The target is a bacterial MORN repeat variant. The site is a face of beta strands and their adjoining loops, and the binder is a 120-residue nanobody.

Target sequence: MGKTCAEVPTPKSTPVKPTELIDGVTIKYHADGQSIWSRGRIIDGEPDGYWEWYRKDGTLKRSGHFNRGESVGEWITYDRDGQPYKRSQKANAAPDTLHKK

Starting nanobody: ELQLVESGGGLVQAGGSLTVSCAASGDTSRILFMGWSRQAPGKERELVAEINRYGTTRYADTVKGRFTISRDNAKNTLYLQMNSLKPEDTAMYYCAALRVYSSGRTRFHWGQGTQVTVSG

The two are predicted to dock like this:
């Protein structure tokens, strides 16, 4: 009878970025649910290939590549005028591993 | 309002080449990237090539090395050069754009499409 000890806590109200899948591209939004935060492919639950990140005003913030969750290749950070201002090369400089080396 | 109109589709033999074009008109401001999506019968639409506002291109693995995306900003025209075509490339090809509206909303746009049919 007294099976009411299941006051299972509701999940914590941790914000999650709204996400859409459009034409095979995962699009994640800022917390406002309207402004694009990032986009790229997810393969088997991991980011893969080319990804872009954006500021709330829609300007490009960063671009880079993953190989099945691992950051690879050149990563570029852009200023608010859209000009690259920082480039970094991940230690493993392999290109997209979905391409032939 | 942004309008995208594709052209250049048709019937081509396997191993052949074809170029499709997309004319963009209307409000072409605030486009974050453009690309080409395709939808084969019974399949979901998939983005196969893209070019961002700085000229960086990306391709789906199934078309890398065979397809080339390019853009003529003076003519507001996007191109897809398709070489070494295979029957599996048969699809309706849509010009796609990701656009930011003044409200801050971000939305994909597609044109009406142009049919590419690869026989053999």
């Amino acid at each position: 009878m007294g099976k009411t000890c299941a006051e299972v806590p509701t999940p914590k109200s941790t914000p999650v970025k709204p996400t859409e899948l459009i034409d095979g591209v995962t699009i994640k939004y800022h917390a406002d649910g309207q402004s694009i935060w990032s986009r790229g492919r997810i393969i088997d639950g991991e980011p893969d290939g080319y990804w872009e990140w954006y500021r709330k005003d829609g300007t490009l913030k960063r671009s880079g590549h993953f190989n099945r969750g691992e950051s690879v290749g050149e990563w570029i950070t852009y200023d608010r005028d859209g000009q690259p201002y920082k480039r970094s090369q991940k230690a493993n400089a392999a290109p997209d591993t979905l391409h032939k080396k | 309002e942004l309008q995208l109109v594709e052209s250049g589709g048709g019937l081509v033999q396997a191993g052949g080449s074809l170029t499709v074009s997309c004319a963009a008109s209307g409000d072409t401001s605030r486009i974050l990237f453009m690309g080409w999506s395709r939808q084969a019968p019974g399949k979901e639409r998939e983005l196969v090539a893209e070019i961002n506002r700085y000229g960086t291109t990306r391709y789906a693995d199934t078309v890398k090395g065979r397809f080339t995306i390019s853009r003529d900003n003076a003519k507001n025209t996007l191109y897809l050069q398709m070489n070494s075509l295979k029957p599996e490339d048969t699809a309706m090809y849509y010009c796609a754009a990701l656009r930011v509206y003044s409200s801050g909303r971000t939305r994909f746009h597609w044109g009406q499409g142009t049919q590419v049919t690869v026989s053999g």

Numbering runs sequentially along each chain, with no antibody scheme. Every structure and every effect on binding here is computed, not measured.

The site offers hydrophobic surface at I22, V25, I27 and I36, tyrosines at Y50 and Y54, and charges at D23, R39, R41 and E52. In the starting model, the binder's framework surrounds target D23, CDR1 and CDR2 meet the region around target R39, and CDR3 runs alongside target Q34 to I36. Each round edits the incumbent, the best binder so far, and edits carry forward only if they improve on it.

Round 1. Is the Y54F/G104E/T106P/F108Y variant predicted to bind the target more strongly?

Prediction: No, it appears to bind more weakly, and cannot be placed reliably. Binder T106 hydrogen-bonds to the backbone of target Q34 and I36. Proline has neither a backbone NH nor a hydroxyl, making it one plausible cause among the four edits.

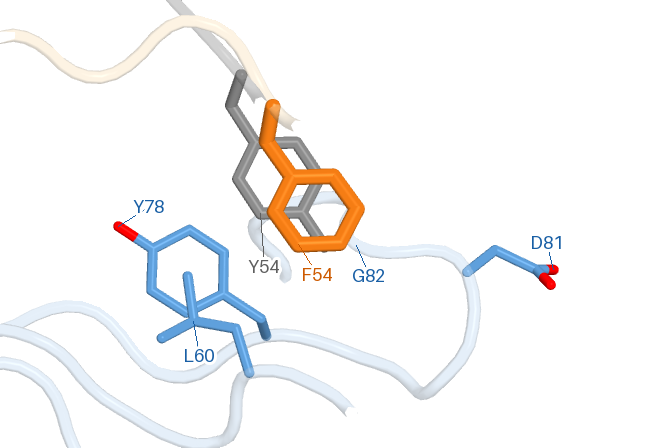
Y54F near target L60 and G82, with the old side chain gray, the new one orange and target residues blue. The close-ups each come from a single predicted structure, whose polar contacts are dashed; the discussion ignores those that don't recur across predictions.

Round 2. Does T106I cost us anything in binding?

Prediction: Yes, modelled binding weakens, and the pose becomes uncertain. Isoleucine keeps threonine's branched shape but lacks its hydroxyl, which suggests that polar contact with the backbone of target Q34 and I36 helps seat this version of CDR3.

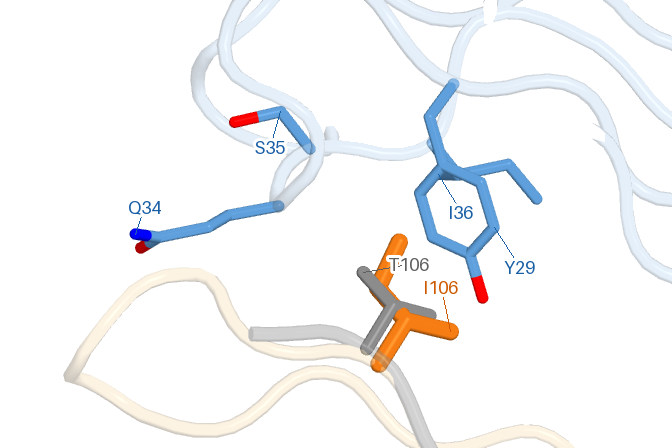
T106I beside target Y29, Q34, S35 and I36.

Round 3. Does M34I/T106I confer improved recognition of the target?

Prediction: No, computed recognition worsens, again without a dependable pose. Binder M34 has no consistent contact with the target, and replacing it does not make up for T106I.

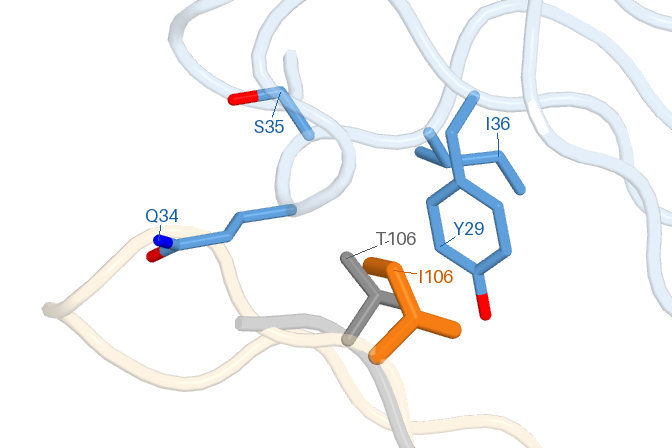
The T106I edit with target Y29 and Q34 to I36.

Round 4. Will the target be bound less tightly after S103G/T106I?

Prediction: No, it is expected to be bound about equally tightly. Binder I106 trades threonine's hydrogen bonds for hydrophobic packing against target I27, Y29 and I36, while G103 only grazes target Q34 and S35. Comparison with round 2 shows that S103G offsets the cost of isoleucine, perhaps by letting the loop bend more freely. The starting design remains the incumbent.

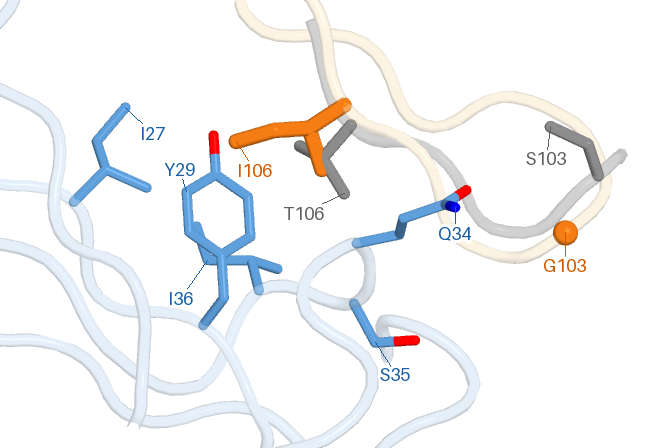
S103G and T106I with target I27, Y29, Q34 and I36.

Round 5. Is the F33E/Y54N/S103T/F108L variant predicted to bind more strongly?

Prediction: No, it appears weaker, with no clear placement. The binder gives up three aromatic rings: F33 against target R39, Y54 against target L60 and G82, and F108 against target I22 and I27. Lost packing is a reasonable explanation, though no single edit can be blamed.

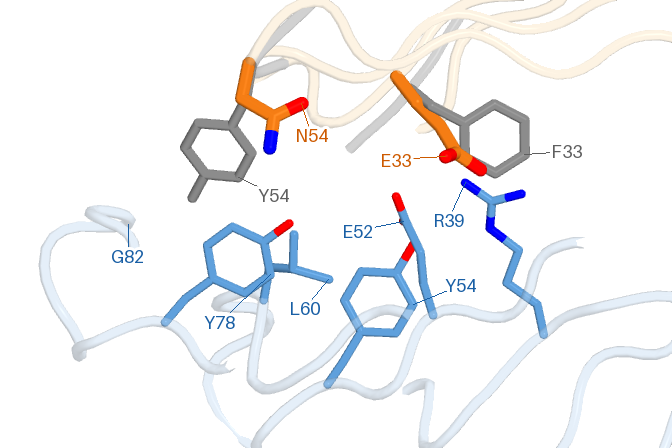
Y54N and F33E overlaid on the incumbent's pose, near target R39, L60 and G82.

Round 6. Does F33E/G104N cost us any binding?

Prediction: Yes, predicted binding drops, and the complex is poorly defined. Glutamate might seem a natural partner for target R39, but it removes the flat ring lying against that arginine. Asparagine may also restrict the binder's loop where G104 skims target Q34 and S35.

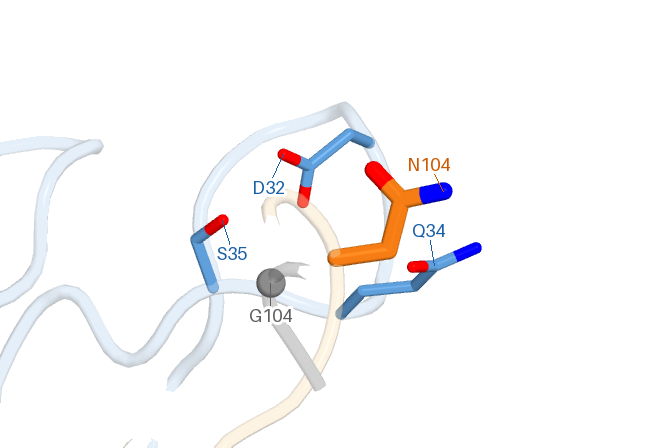
G104N superimposed on the incumbent's pose, beside target D32, Q34 and S35.

Round 7. Does T56V/R105Y improve recognition of the target?

Prediction: No, modelled recognition worsens. In the incumbent, T56 rests on target Y50 and R105 on target Q34. Valine removes a hydroxyl, and tyrosine replaces a flexible, charged chain with a stiff ring. Without a trustworthy pose, the contacts cannot tell us which matters.

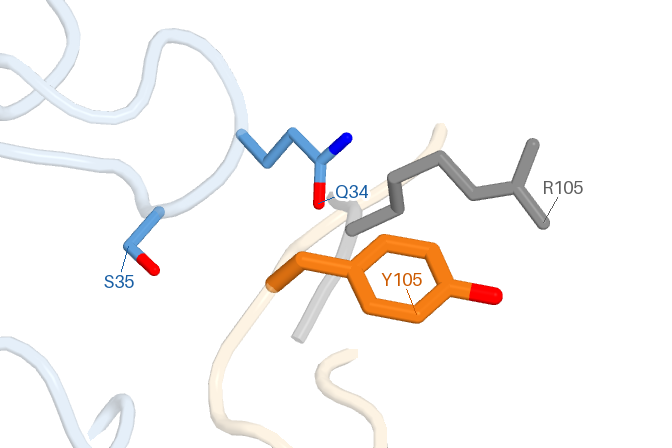
R105Y next to target Q34 and S35.

Round 8. Will the target be held less tightly after F33D/T106Y?

Prediction: Yes, less tightly in the model, which finds no convincing arrangement. Aspartate offers target R39 a charge but little packing surface, and tyrosine may be too bulky for threonine's place beside target Q34 and I36. An acid at binder position 33 again accompanies a loss, though always alongside other edits.

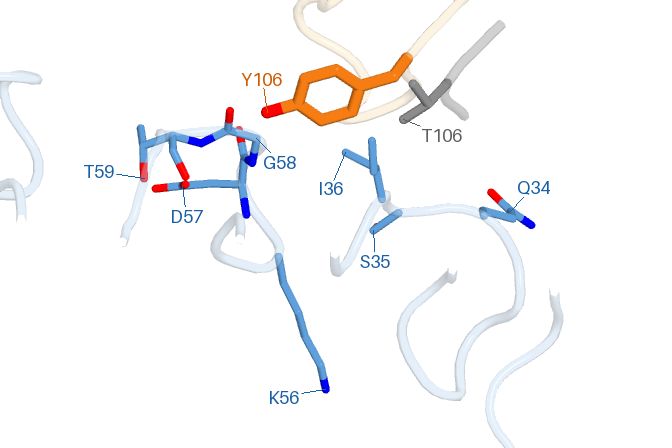
T106Y laid onto the incumbent's pose, with target Q34, I36, K56 and D57.

Round 9. Is the T28I/S103G variant predicted to bind the target more strongly?

Prediction: Yes, it appears stronger, and both edits enter the incumbent. Contacts explain little: binder position 28 has no lasting partner before or after, and position 103 merely shifts from brushing target Q34 to brushing S35. A more accommodating CDR3 backbone would fit round 4, but T28I may also contribute.

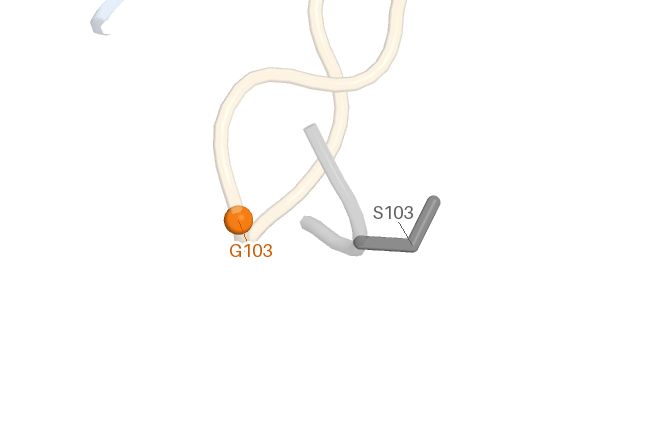
S103G, with the earlier binder laid onto the variant's pose and no target residue near enough to draw.

Round 10. Does Y54N/R105E cost us anything in binding?

Prediction: Yes, computed binding falls sharply, leaving no reliable pose. Asparagine is probably too small to cover target L60 and G82 as the binder's tyrosine does. R105E reverses a charge beside target Q34, in a loop that also carries target D32, so repulsion is another possibility.

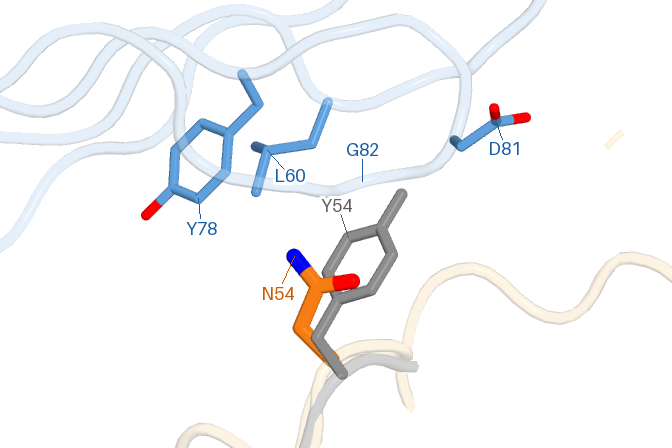
Y54N overlaid on the incumbent's pose, among target L60, Y78, D81 and G82.

Round 11. Does R58Y confer better recognition of the target?

Prediction: No, predicted recognition worsens. Binder R58 lies against target Y50 and hydrogen-bonds to the backbone of target H99. Tyrosine instead packs against target R41 and hydrogen-bonds to it. Elsewhere, binder L32 loses target G58, binder L47 loses target V25, and binder W110 loses its hydrogen bond to target D23. The new local contacts apparently cannot repay this wider loosening.

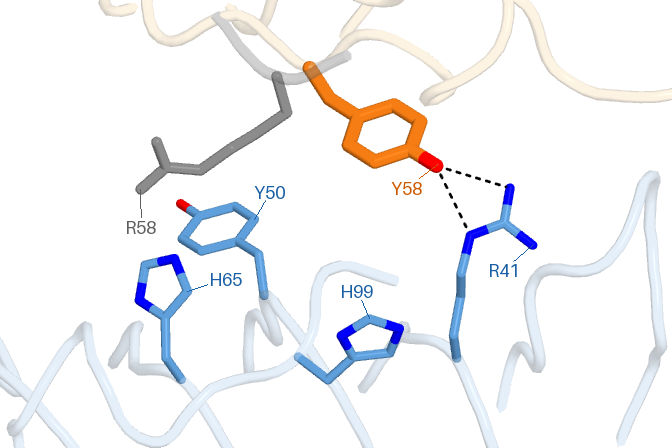
R58Y with target R41, Y50 and H99.

Round 12. Will the target be bound less tightly after T106N?

Prediction: Yes, it is expected to be bound less tightly. Asparagine keeps the main-chain pairing with target Q34 and packs against target S35 and I36, but the additional hydrogen bond moves from the backbone of Q34 to that of I36. These similar contacts do not readily explain the loss; threonine's compact, branched shape may simply fit better.

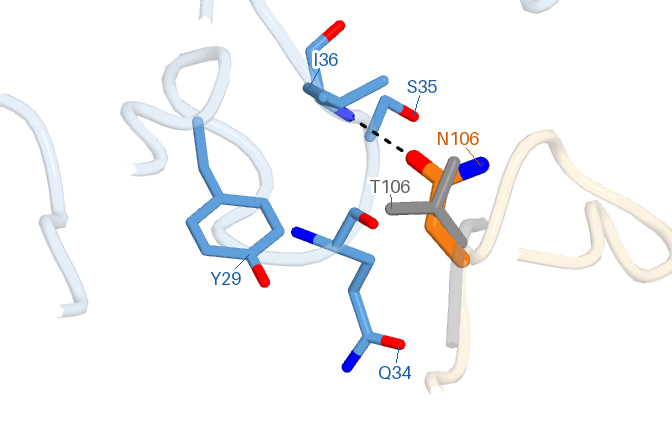
T106N alongside target Q34, S35 and I36.

Round 13. Is the R105K variant predicted to bind more strongly?

Prediction: No, it appears comparable, so the incumbent keeps arginine. Lysine still lies against target Q34 and adds a hydrogen bond to it, while binder W110 stops packing against target D23. Either long, positive side chain seems to serve.

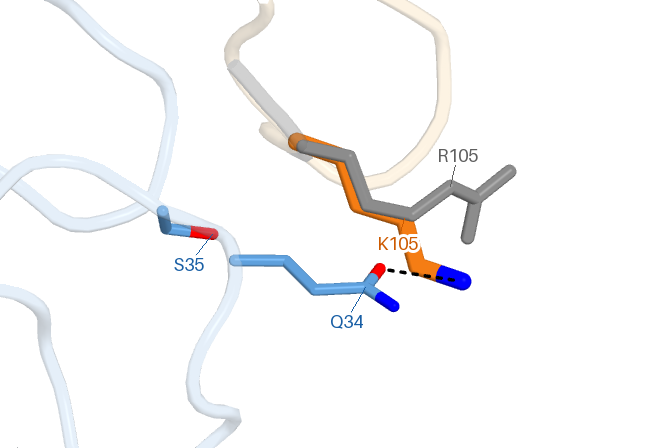
R105K beside target Q34 and S35.

Round 14. Does M34I/T56A cost us any binding?

Prediction: No, it gains predicted binding and becomes the incumbent. Alanine gives up the faint contact of binder T56 with target Y50, neither residue at binder position 34 steadily touches the target, and binder L32 loses its packing against target G58. The contacts do not account for the gain. Position 34 usually faces a nanobody's core, so an internal adjustment is possible, but the two edits are not separated.

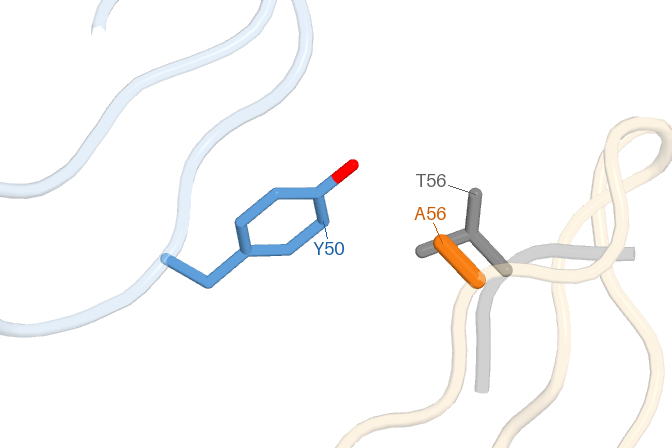
T56A near target Y50.

Round 15. Does F33M/R53P/G104A/T106I confer improved recognition?

Prediction: Yes, modelled recognition improves, and all four edits carry forward. Binder M33 preserves the packing against target R39, and P53 drops arginine's marginal contact with target G58 and T59. In CDR3, A104 now rests on target D57, while I106 exchanges hydrogen bonds for the hydrophobic patch of target I27, Y29 and I36. As in round 4, this isoleucine is accompanied by G103.

The whole pose shifts. Binder A56 reaches target Y50, and binder R58 hydrogen-bonds to that tyrosine's backbone, although it also approaches the like charge of target R39. Binder W110 loses packing against target D23. This round alone cannot divide the credit.

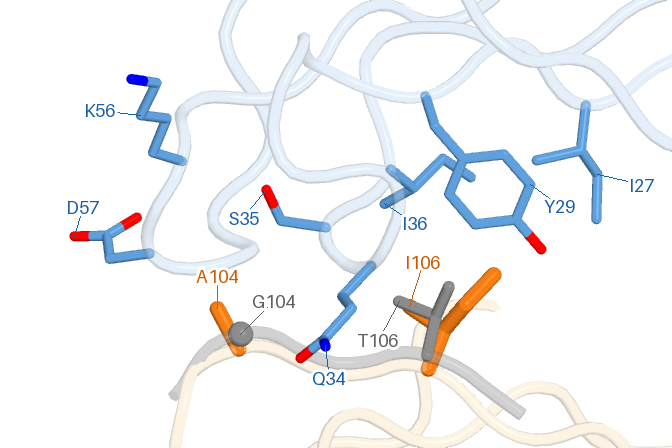
T106I and G104A with target I27, Y29, I36 and D57.

Round 16. Will the target be held less tightly after I34M/N52Q/R58Y/F108W?

Prediction: Yes, far less tightly in the model, with no credible pose. Glutamine may overshoot the hydrogen bond from binder N52 to target E52, and tryptophan may crowd target I22 and I27. R58Y is already unfavorable alone in round 11, and I34M undoes part of round 14. Any of them could contribute.

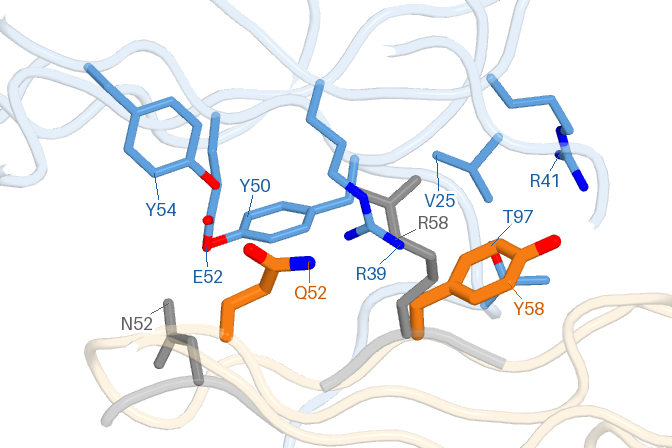
R58Y and N52Q superimposed on the incumbent's pose, near target R39, R41, Y50 and E52.

Round 17. Is the P53R variant predicted to bind the target more strongly?

Prediction: No, it appears much weaker, and its placement becomes uncertain. This reversal isolates one edit from round 15 and shows that binder P53 matters despite having no regular target contact. Proline restricts the backbone and may hold CDR2 in a shape suited to the shifted pose. Earlier incumbents accommodate arginine, so the preference probably depends on the accompanying edits.

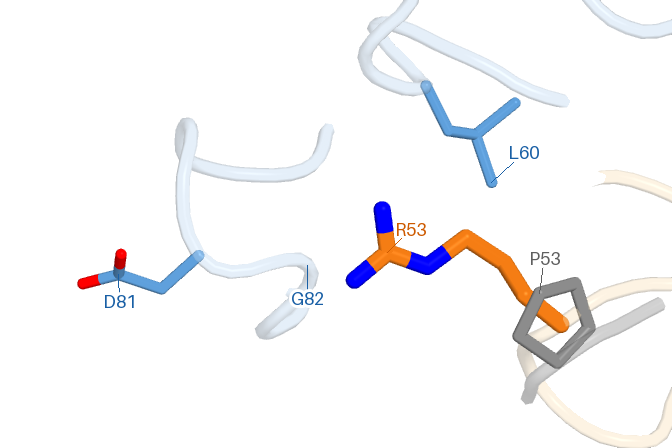
P53R laid onto the incumbent's pose, with target L60, D81 and G82.

Round 18. Does G55T/R58E cost us anything in binding?

Prediction: Yes, a great deal of computed binding is lost, along with a well-defined pose. Glutamate could in principle relieve repulsion from target R39, but it replaces the arginine that packs against target Y50 and donates a hydrogen bond to its backbone. Binder G55 scarcely reaches target K100, yet threonine there may strain the CDR2 turn.

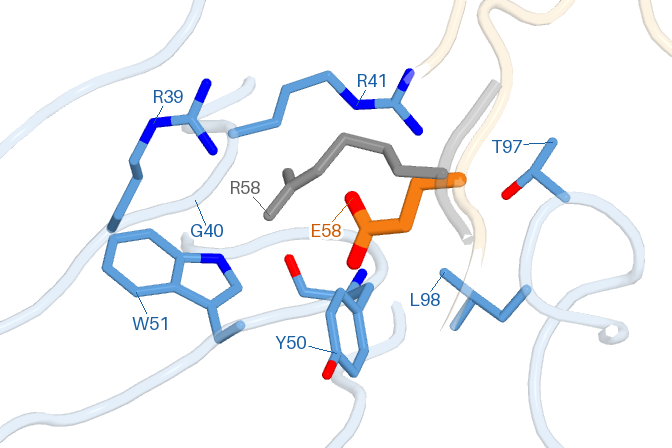
R58E overlaid on the incumbent's pose, beside target R39, R41 and Y50.

Round 19. Does L98G improve recognition of the target?

Prediction: Yes, predicted recognition improves, and the edit is kept. Binder L98 only skims target I36 and R39, and glycine makes no consistent contact. Packing is also lost between binder A56 and target Y50, and between binder I106 and target I27. The contacts leave the gain unexplained, though less bulk or more freedom at the base of CDR3 may help the loop settle.

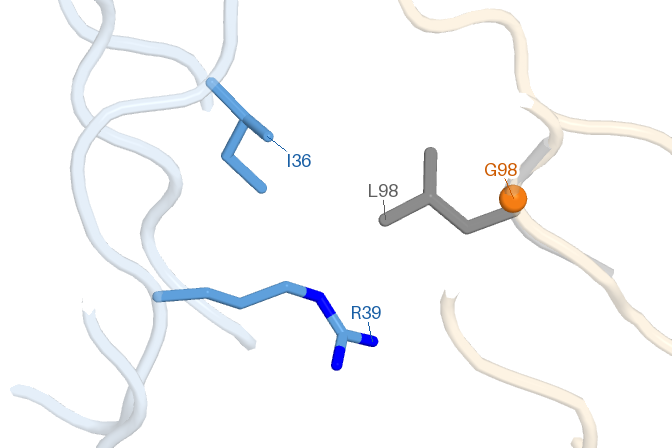
L98G near target I36 and R39.

The best design overall is the round 19 variant, T28I/F33M/M34I/R53P/T56A/L98G/S103G/G104A/T106I relative to the start. It is predicted to bind far better than the starting nanobody, and its interface is modelled with confidence.

Final nanobody: ELQLVESGGGLVQAGGSLTVSCAASGDISRILMIGWSRQAPGKERELVAEINPYGATRYADTVKGRFTISRDNAKNTLYLQMNSLKPEDTAMYYCAAGRVYSGARIRFHWGQGTQVTVSG

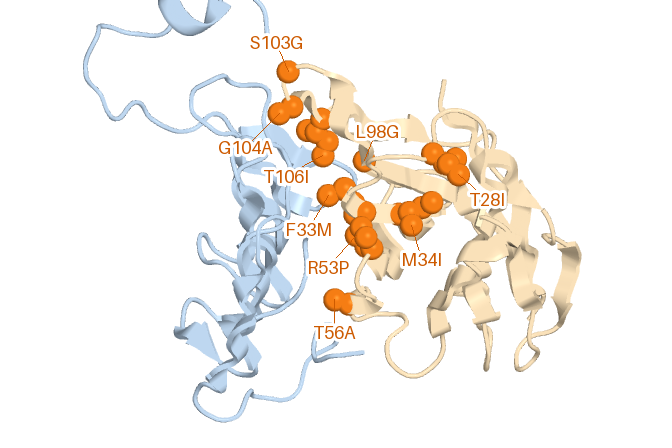
The whole final complex, with the target pale blue, the binder pale orange and side chains that differ from the start as orange spheres.

What does this target want from a binder? The predictions favor a framework that encloses target D23, using a salt bridge from binder R45 and hydrogen bonds from S37, W110 and the backbone of L47. Binder acids E50 and D61 pair with target R39 and R41, respectively. Hydrophobic binder residues L32, L47 and W110 cover target Y54, V25 and I22, in that order. None of these positions is edited, so their importance is inferred from the modelled contacts.

In CDR1 and CDR2, the favored designs place phenylalanine or methionine at 33 against target R39, a short amide at 52 toward target E52, and tyrosine at 54 over target L60 and G82. They keep arginine at 58 against target Y50, even with positive charge nearby. In CDR3, they use alanine at 104 against target D57, arginine or lysine at 105 beside target Q34, and phenylalanine at 108 on target I22 and I27. Position 106 suits a beta-branched residue against target I36: threonine, or isoleucine when G103 is present. The predictions also favor binder P53, G98 and G103, which hardly touch the target and probably act through loop shape.

The clearest edits to avoid, each unfavorable alone in the design where it is tried, are R58Y, T106N, P53R and T106I without G103. Acids at binder positions 33, 58 or 105, and replacements for binder Y54 or F108, also accompany weaker predicted binding, but only in combinations, so their individual effects remain uncertain.